Target, a bacterial anti-sigma factor antagonist: MALKMTNREVDGVSVVALDGRIVLGEESNALREKVKGLISAGKKKIVLNMDNVTFIDSAGLGTLVAAHHSAKSQGAGLRLCHLGSKFQEVLQITKLMTVFDVYNTEAEAVASFSK

Starting design, a 94-residue minibinder: SSRARRRLERRLDRIDDRFQREAGSFFDGRFRRLRAVARRADDDDDDDDDDDDDYRSASDELRRIRAEMGREFERMERNYDREVEEEERRAANE

Co-folded model of the target and the binder:
């Protein structure tokens, strides 16, 4: 699997560092299960740190969209931070910047749950 | 009850899985075209024999595709919300 995910807690926020590729198959399924598992464990504040994400295909984008809405429907929040230039381009082209809650840094994303 | 809660969780999981696949297919069917149009809109400004109609046409097409995608995606989002609400109501009545 070309995606590694590591969890930590920062000020009551679950931060998942994503490293590698978010693509169709095991990677997208694992990301979905990670977010689902955090919510099932009662974690309502989730940040995906994308600093080391090197590629996202259409299925990966769909997985992120679905994770966002699944979290929202369950009273949880999902934030993205440290987007690479190619992913920012995708969000701008698709107008998904209005769907996701995106921040430049992890600290900003974490702080967003305090306001 | 715990039985009703487990049924709700399974039904919501199926809704999430379907939405994930639908969103992925939605983007896959439009992503390649959208990127190509966006590149034409960005690249046309360095062509010395390019006319404004080509640039405006690519920018207009990009705007139309974005608007169409926005409406379609908003409909998908509303459908997702409605399905979740329906399953939550069903579970509350069981």
């Amino acid at each position: 699997m070309a995606l590694k995910m590591t969890n930590r807690e920062v000020d009551g926020v679950s931060v998942v560092a994503l490293d590698g590729r978010i693509v169709l198959g095991e990677e997208s399924n694992a990301l979905r299960e990670k977010v689902k598992g955090l919510i099932s464990a009662g974690k309502k504040k989730i940040v995906l740190n994308m600093d080391n994400v090197t590629f996202i295909d259409s299925a990966g984008l769909g997985t992120l969209v679905a994770a966002h809405h699944s979290a929202k429907s369950q009273g949880a929040g999902l934030r993205l931070c440290h987007l690479g230039s190619k992913f920012q381009e995708v969000l701008q082209i698709t107008k998904l910047m209005t769907v996701f809650d995106v921040y430049n840094t992890e600290a900003e994303a974490v702080a967003s749950f305090s306001k | 009850s715990s039985r009703a809660r487990r049924r709700l969780e399974r039904r919501l999981d199926r809704i999430d899985d379907r939405f994930q696949r639908e969103a992925g297919s939605f983007f896959d069917g439009r992503f390649r075209r959208l990127r190509a149009v966006a590149r034409r809109a960005d690249d046309d400004d360095d062509d010395d024999d390019d006319d404004d109609d080509d640039y405006r046409s690519a920018s207009d097409e990009l705007r139309r595709i974005r608007a169409e995608m926005g409406r379609e995606f908003e409909r998908m989002e509303r459908n997702y919300d409605r399905e979740v609400e329906e399953e939550e109501r069903r579970a509350a009545n069981e």

The site is mostly helical. On the target, a nonpolar surface including Leu61, Val65, Val90, Ile93 and Leu96 is bordered by Arg32, Lys36 and His69, and the binder meets it with two helices. All structures and binding effects described here are computational predictions, not measurements.

## Variant 1: positions 23 and 66

Ala23 to Gly is combined with Arg66 to Asn. Ala23, in the first helix, rests on target Gly62. Arg66, in the second, hydrogen-bonds to the backbone of target Gln92 and Ile93 and lies against Ile93 and Lys95.

The variant is predicted to bind far worse, and it cannot be placed reliably. Glycine may loosen the helix and asparagine may be too short, but their effects cannot be separated.

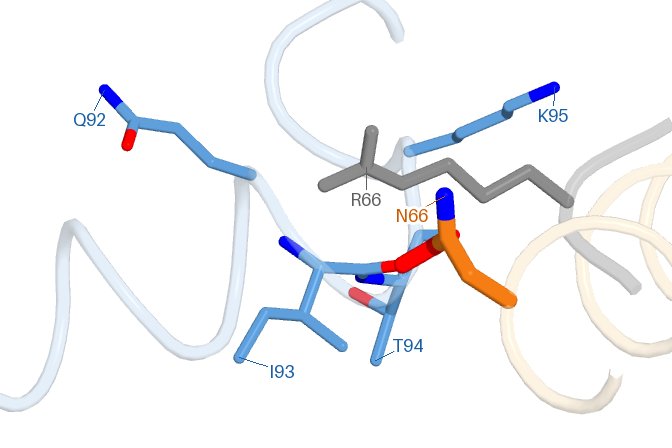
Arg66 to Asn near target Gln92, Ile93, Thr94 and Lys95, with the old side chain gray, the new one orange and target residues blue. Here and below, any dashes link polar atoms that lie close in one sampled model; the description keeps to bonds found in a majority of the models.

## Variant 2: positions 28 and 31

The substitutions are Asp28 to Glu and Phe31 to Met, both in the first helix. Asp28 touches target Ser58 and shares a backbone hydrogen bond with it, while Phe31 contacts target Val90.

Predicted binding is essentially unchanged, and neither is kept. Glu28 touches Ser58 without the hydrogen bond, Met31 meets target Thr94 instead, and binder Phe27 loses Ser58. Preserving charge and nonpolar character may be enough here.

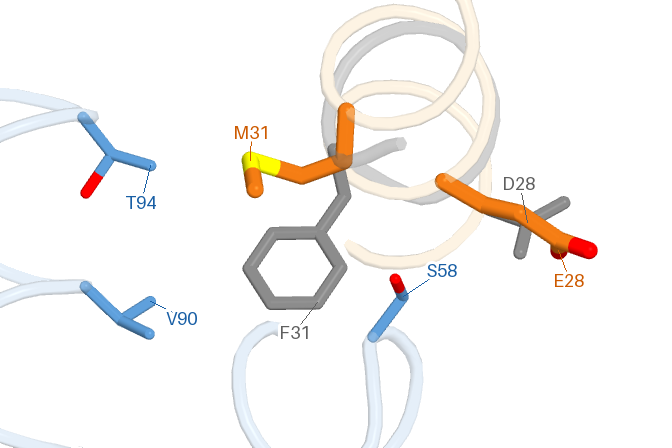
Phe31 to Met and Asp28 to Glu, with target Ser58, Val90 and Thr94.

## Variant 3: position 35

Arg35 to Phe replaces a first-helix residue that only grazes target Val90.

The predicted effect is positive, making this the best design so far. Phe35 packs against target Val90 and Ile93, although binder Met69 loses target Thr94. An aromatic ring probably suits this nonpolar patch better than a charge does.

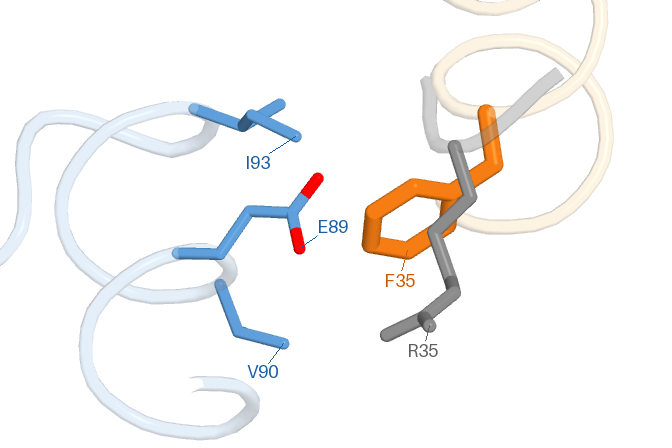
Arg35 to Phe, with target Glu89, Val90 and Ile93.

## Variant 4: position 35

Phe35 to Val alters the residue now covering target Val90 and Ile93.

Predicted binding is greatly reduced, so Phe35 stays. Valine makes no lasting target contact, which suggests the position needs reach as well as hydrophobicity.

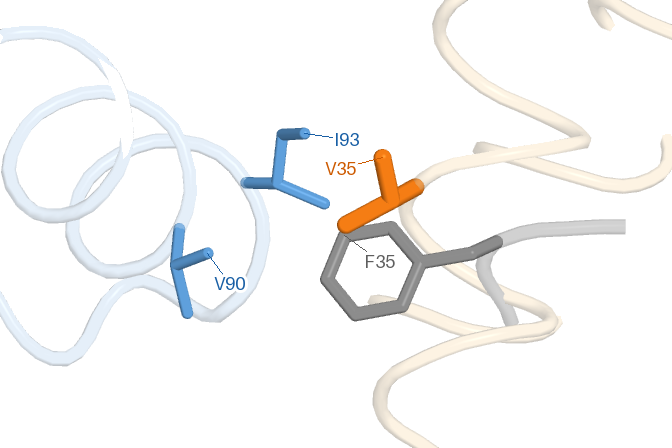
Phe35 to Val, with target Val90 and Ile93.

## Variant 5: positions 37 and 38

Val37 to Ala accompanies Ala38 to Gln in the first helix. Neither original residue holds a steady target contact in the best design so far.

The pair is superior by the score and is carried forward. Gln38 reaches target Ile93, Ala37 makes no steady contact, and binder Gln20 gains a hydrogen bond to target Arg32. Glutamine's length and alanine's preference for helices could both contribute.

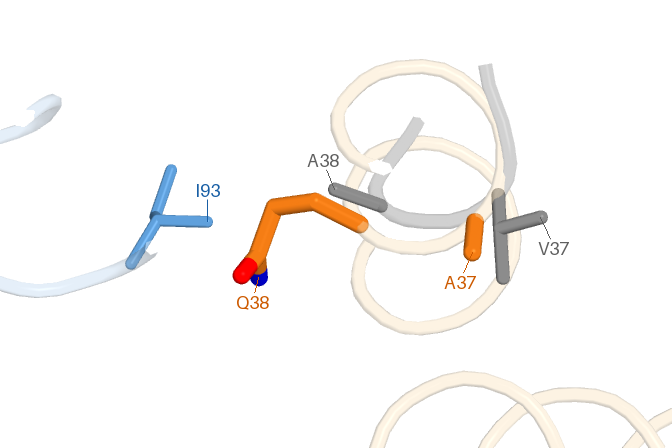
Ala38 to Gln and Val37 to Ala, with target Ile93.

## Variant 6: position 23

Ala23 to His changes the residue facing target Gly62.

The variant is predicted to bind much more weakly and is dropped. No dependable binding pose emerges. Glycine lets the binder's helix approach closely, probably leaving no room for a ring.

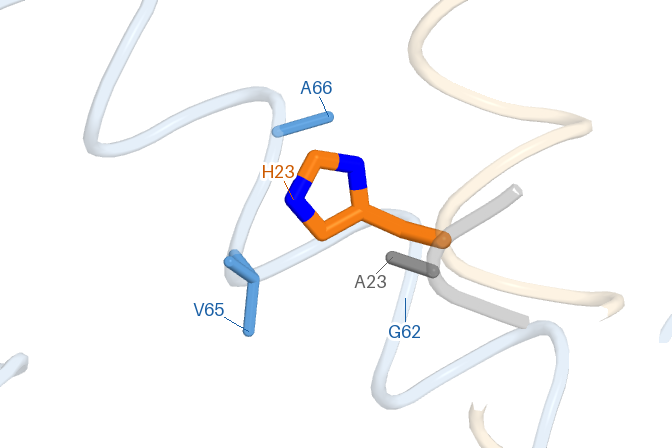
Ala23 to His, with target Gly62, Val65 and Ala66.

## Variant 7: positions 38 and 80

Gln38 to Ala is paired with Tyr80 to Phe. Gln38 contacts target Ile93, and Tyr80, in the second helix, lies against target His69.

This combination is far inferior by the score and is discarded. Ala38 loses Ile93, Phe80 keeps His69, and binder Asp16 gains a salt bridge to target Arg32. The shorter side chain at 38 is a plausible cause, but the missing tyrosine hydroxyl may also matter.

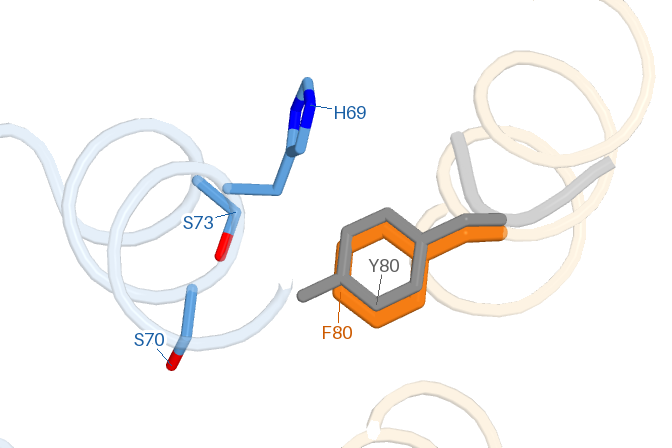
Tyr80 to Phe, with target His69, Ser70 and Ser73.

## Variant 8: position 66

Arg66 to Asp replaces the residue that hydrogen-bonds to the backbone of target Gln92 and Ile93 and touches Lys95.

The predicted effect is strongly negative, and Arg66 is retained. The variant's placement is uncertain. Backbone carbonyls at a helix end favor donors and positive charge, and aspartate offers neither, which probably explains the loss.

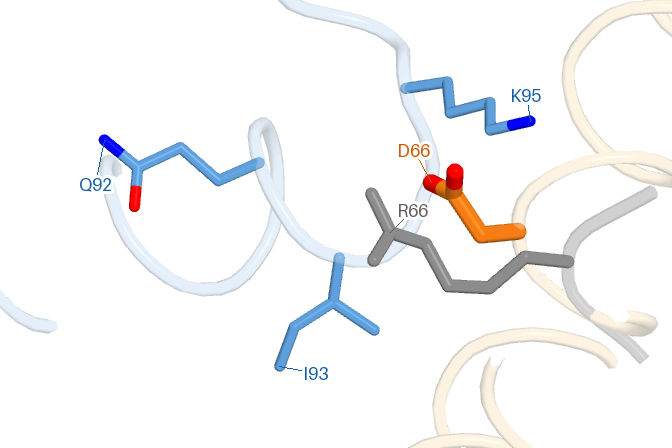
Arg66 to Asp, laid onto the earlier design's pose, with target Gln92, Ile93 and Lys95.

## Variant 9: positions 23 and 38

Ala23 to Glu and Gln38 to Asp change the residues touching target Gly62 and Ile93, respectively.

Predicted binding is sharply reduced, and neither is adopted. The model finds no trustworthy arrangement of the complex. Both put negative charge against uncharged surface, and glutamate may also crowd Gly62, so either could be responsible.

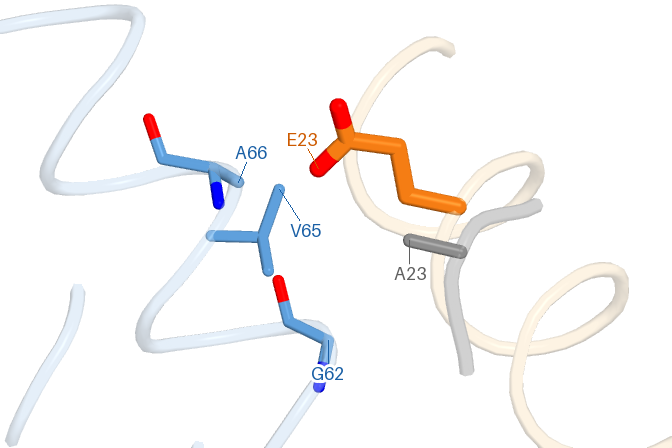
Ala23 to Glu, with target Gly62, Val65 and Ala66.

## Variant 10: positions 17 and 27

Asp17 to Leu comes with Phe27 to Ile, both in the first helix. Asp17 touches target Arg32, while Phe27 spans target Ser58, Leu61, Gly62, Val65 and Leu96.

The variant is predicted to bind far worse and is set aside. Leu17 still touches Arg32, but Ile27 keeps only Ser58 and Leu61. Binder Ala23 also loses target Gly62, and binder Phe35 loses target Val90. Isoleucine likely underfills the ring's space, though removing an acid beside Arg32 could contribute.

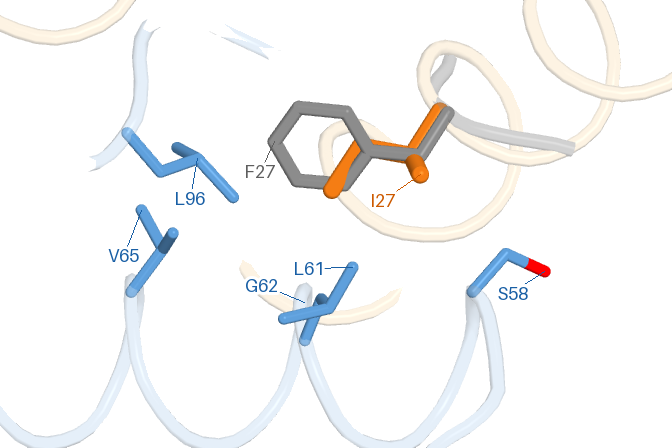
Phe27 to Ile, with target Ser58, Leu61, Gly62, Val65 and Leu96.

## Variant 11: position 42

Asp42 to Arg reverses a first-helix charge that has no steady target contact.

Predicted binding is improved, and this becomes the best design so far. Arg42 makes no steady contact either, but binder Leu62 and Arg66 now pack against target Ile93, while binder Leu34 loses target Thr94. The effect seems indirect, perhaps through reduced repulsion within the binder's aspartate-rich stretch.

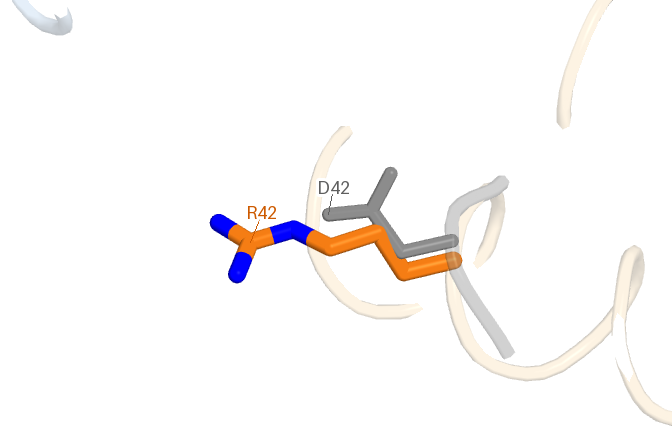
Asp42 to Arg, with no target residue close enough to be drawn.

## Variant 12: position 34

Leu34 to Ile changes a first-helix residue resting on target Ile93.

The variant is inferior by the score, so leucine remains. Ile34 still touches Ile93. Binder Asp16 and Gln20 lose hydrogen bonds to target Arg32, while binder Asp28, Phe31 and Met69 gain contacts with target Ser58, Val90 and Thr94, respectively. These mixed changes give no clear explanation, though isoleucine's branching near the backbone may shift the helix.

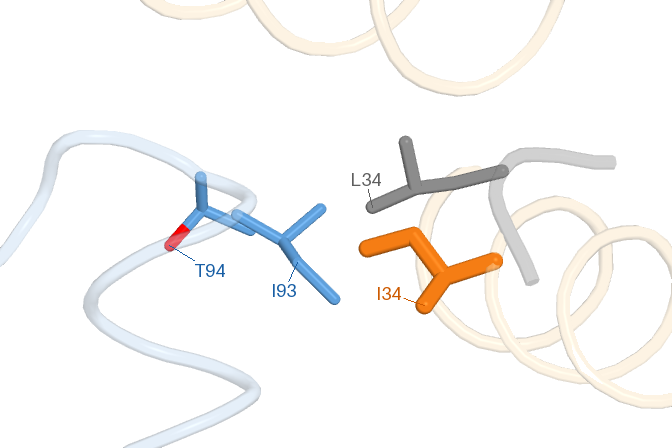
Leu34 to Ile, with target Ile93 and Thr94.

## Variant 13: position 11

Arg11 to Lys concerns a first-helix residue without a consistent target contact.

The predicted effect is about neutral, and Arg11 stays. Lysine keeps the charge and is likewise off the interface, which probably explains the tolerance.

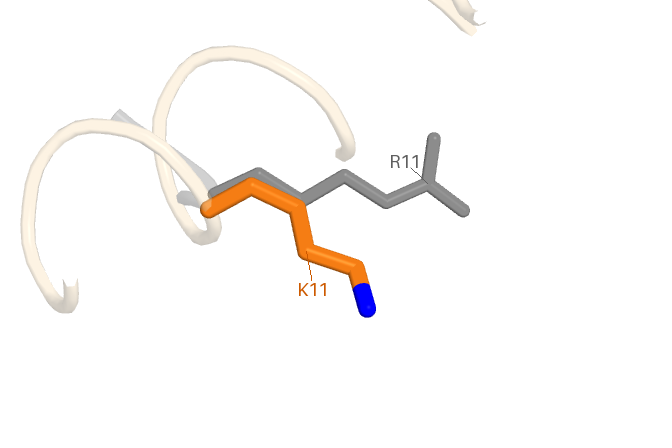
Arg11 to Lys, with no target residue near enough to show.

## Variant 14: positions 19 and 44

Phe19 to Val is combined with Asp44 to Leu in the first helix. Phe19 covers target Val65, Ala66 and His69, whereas Asp44 has no steady target contact.

The variant is predicted to bind much more weakly and is not kept. Val19 retains only Ala66, and Leu44 stays off the interface. Among other shifts, binder Asp13 nears the like charge of target Glu33, and binder Leu62 loses target Ile93. Lost aromatic packing is the likelier cause, although it is not tested alone.

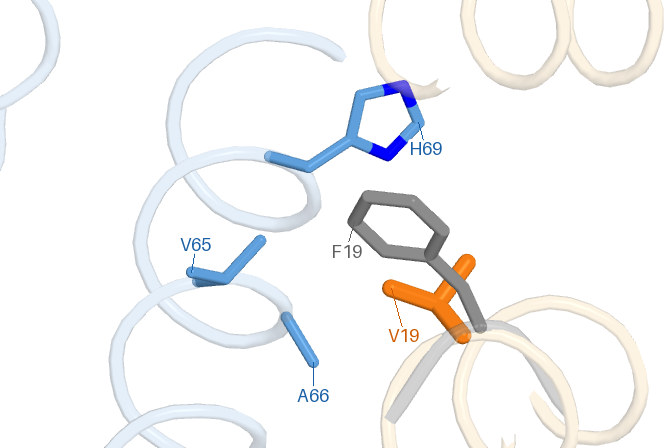
Phe19 to Val, with target Val65, Ala66 and His69.

## Variant 15: position 66

Arg66 to Val replaces the side chain that bonds to the target's Gln92 and Ile93 backbone and lies along Ile93 and Lys95.

Predicted binding falls steeply, and arginine remains. Val66 only brushes Ile93, and binder Asp16, Gln20 and Leu62 each lose a contact. Like asparagine and aspartate, valine is short and lacks positive charge, suggesting a need for a long, cationic donor.

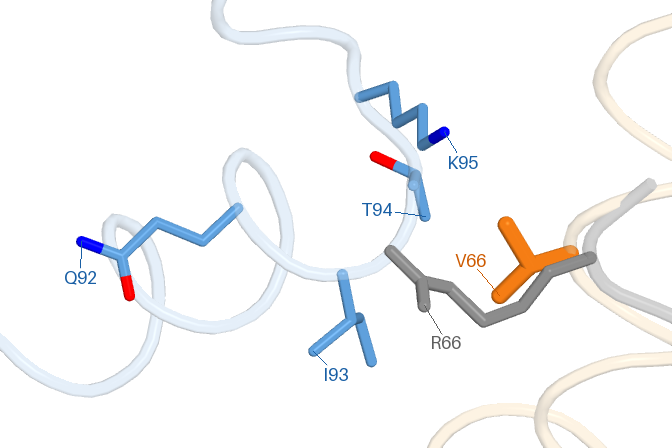
Arg66 to Val, with target Gln92, Ile93, Thr94 and Lys95.

## Variant 16: position 85

Glu85 to Asp shortens a second-helix residue with no regular target contact.

Predicted binding is about the same, and the substitution is not adopted. Asp85 also stays off the interface and preserves the charge, so it probably disturbs little.

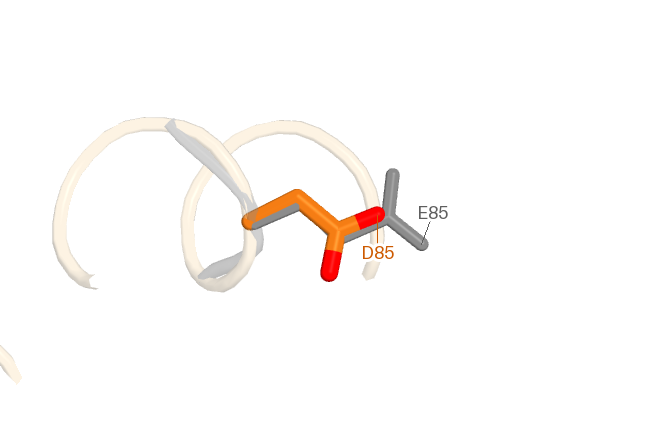
Glu85 to Asp, with no target residue close enough to appear.

## The final design and what the predictions favor

The best design overall is variant 11, carrying Arg35 to Phe, Val37 to Ala, Ala38 to Gln and Asp42 to Arg. It is predicted to bind far more tightly than the starting design, with a confidently modelled interface.

Final sequence: SSRARRRLERRLDRIDDRFQREAGSFFDGRFRRLFAAQRRARDDDDDDDDDDDDYRSASDELRRIRAEMGREFERMERNYDREVEEEERRAANE

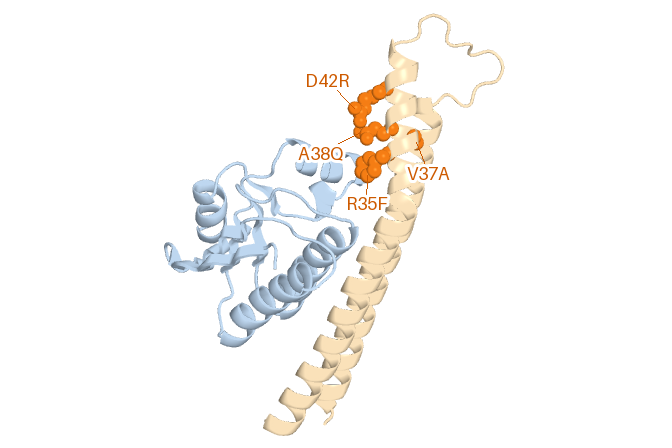
The final complex, with the target pale blue, the binder pale orange and side chains that differ from the start as orange spheres.

The predictions favor aromatic rings at binder positions 19 and 27, on either side of a small alanine at 23 facing target Gly62. Around target Ile93, they favor leucine at 34, a large nonpolar residue at 35 and, less certainly, glutamine at 38. Position 66 needs arginine's reach to the target backbone, and arginine is preferred to aspartate at 42, outside the interface.

Binder Asp13, Asp16 and Gln20 supply polar contacts around target Arg32, Phe73 covers target Val65 and Leu96, and Glu77 and Tyr80 meet target His69. None of these is tested alone.

Conservative changes appear tolerated at 11, 85 and jointly at 28 and 31. The clearest things to avoid are bulk at 23 and short side chains at 35 or 66. Paired substitutions also argue against smaller residues at 19 and 27 and acids at 23 and 38.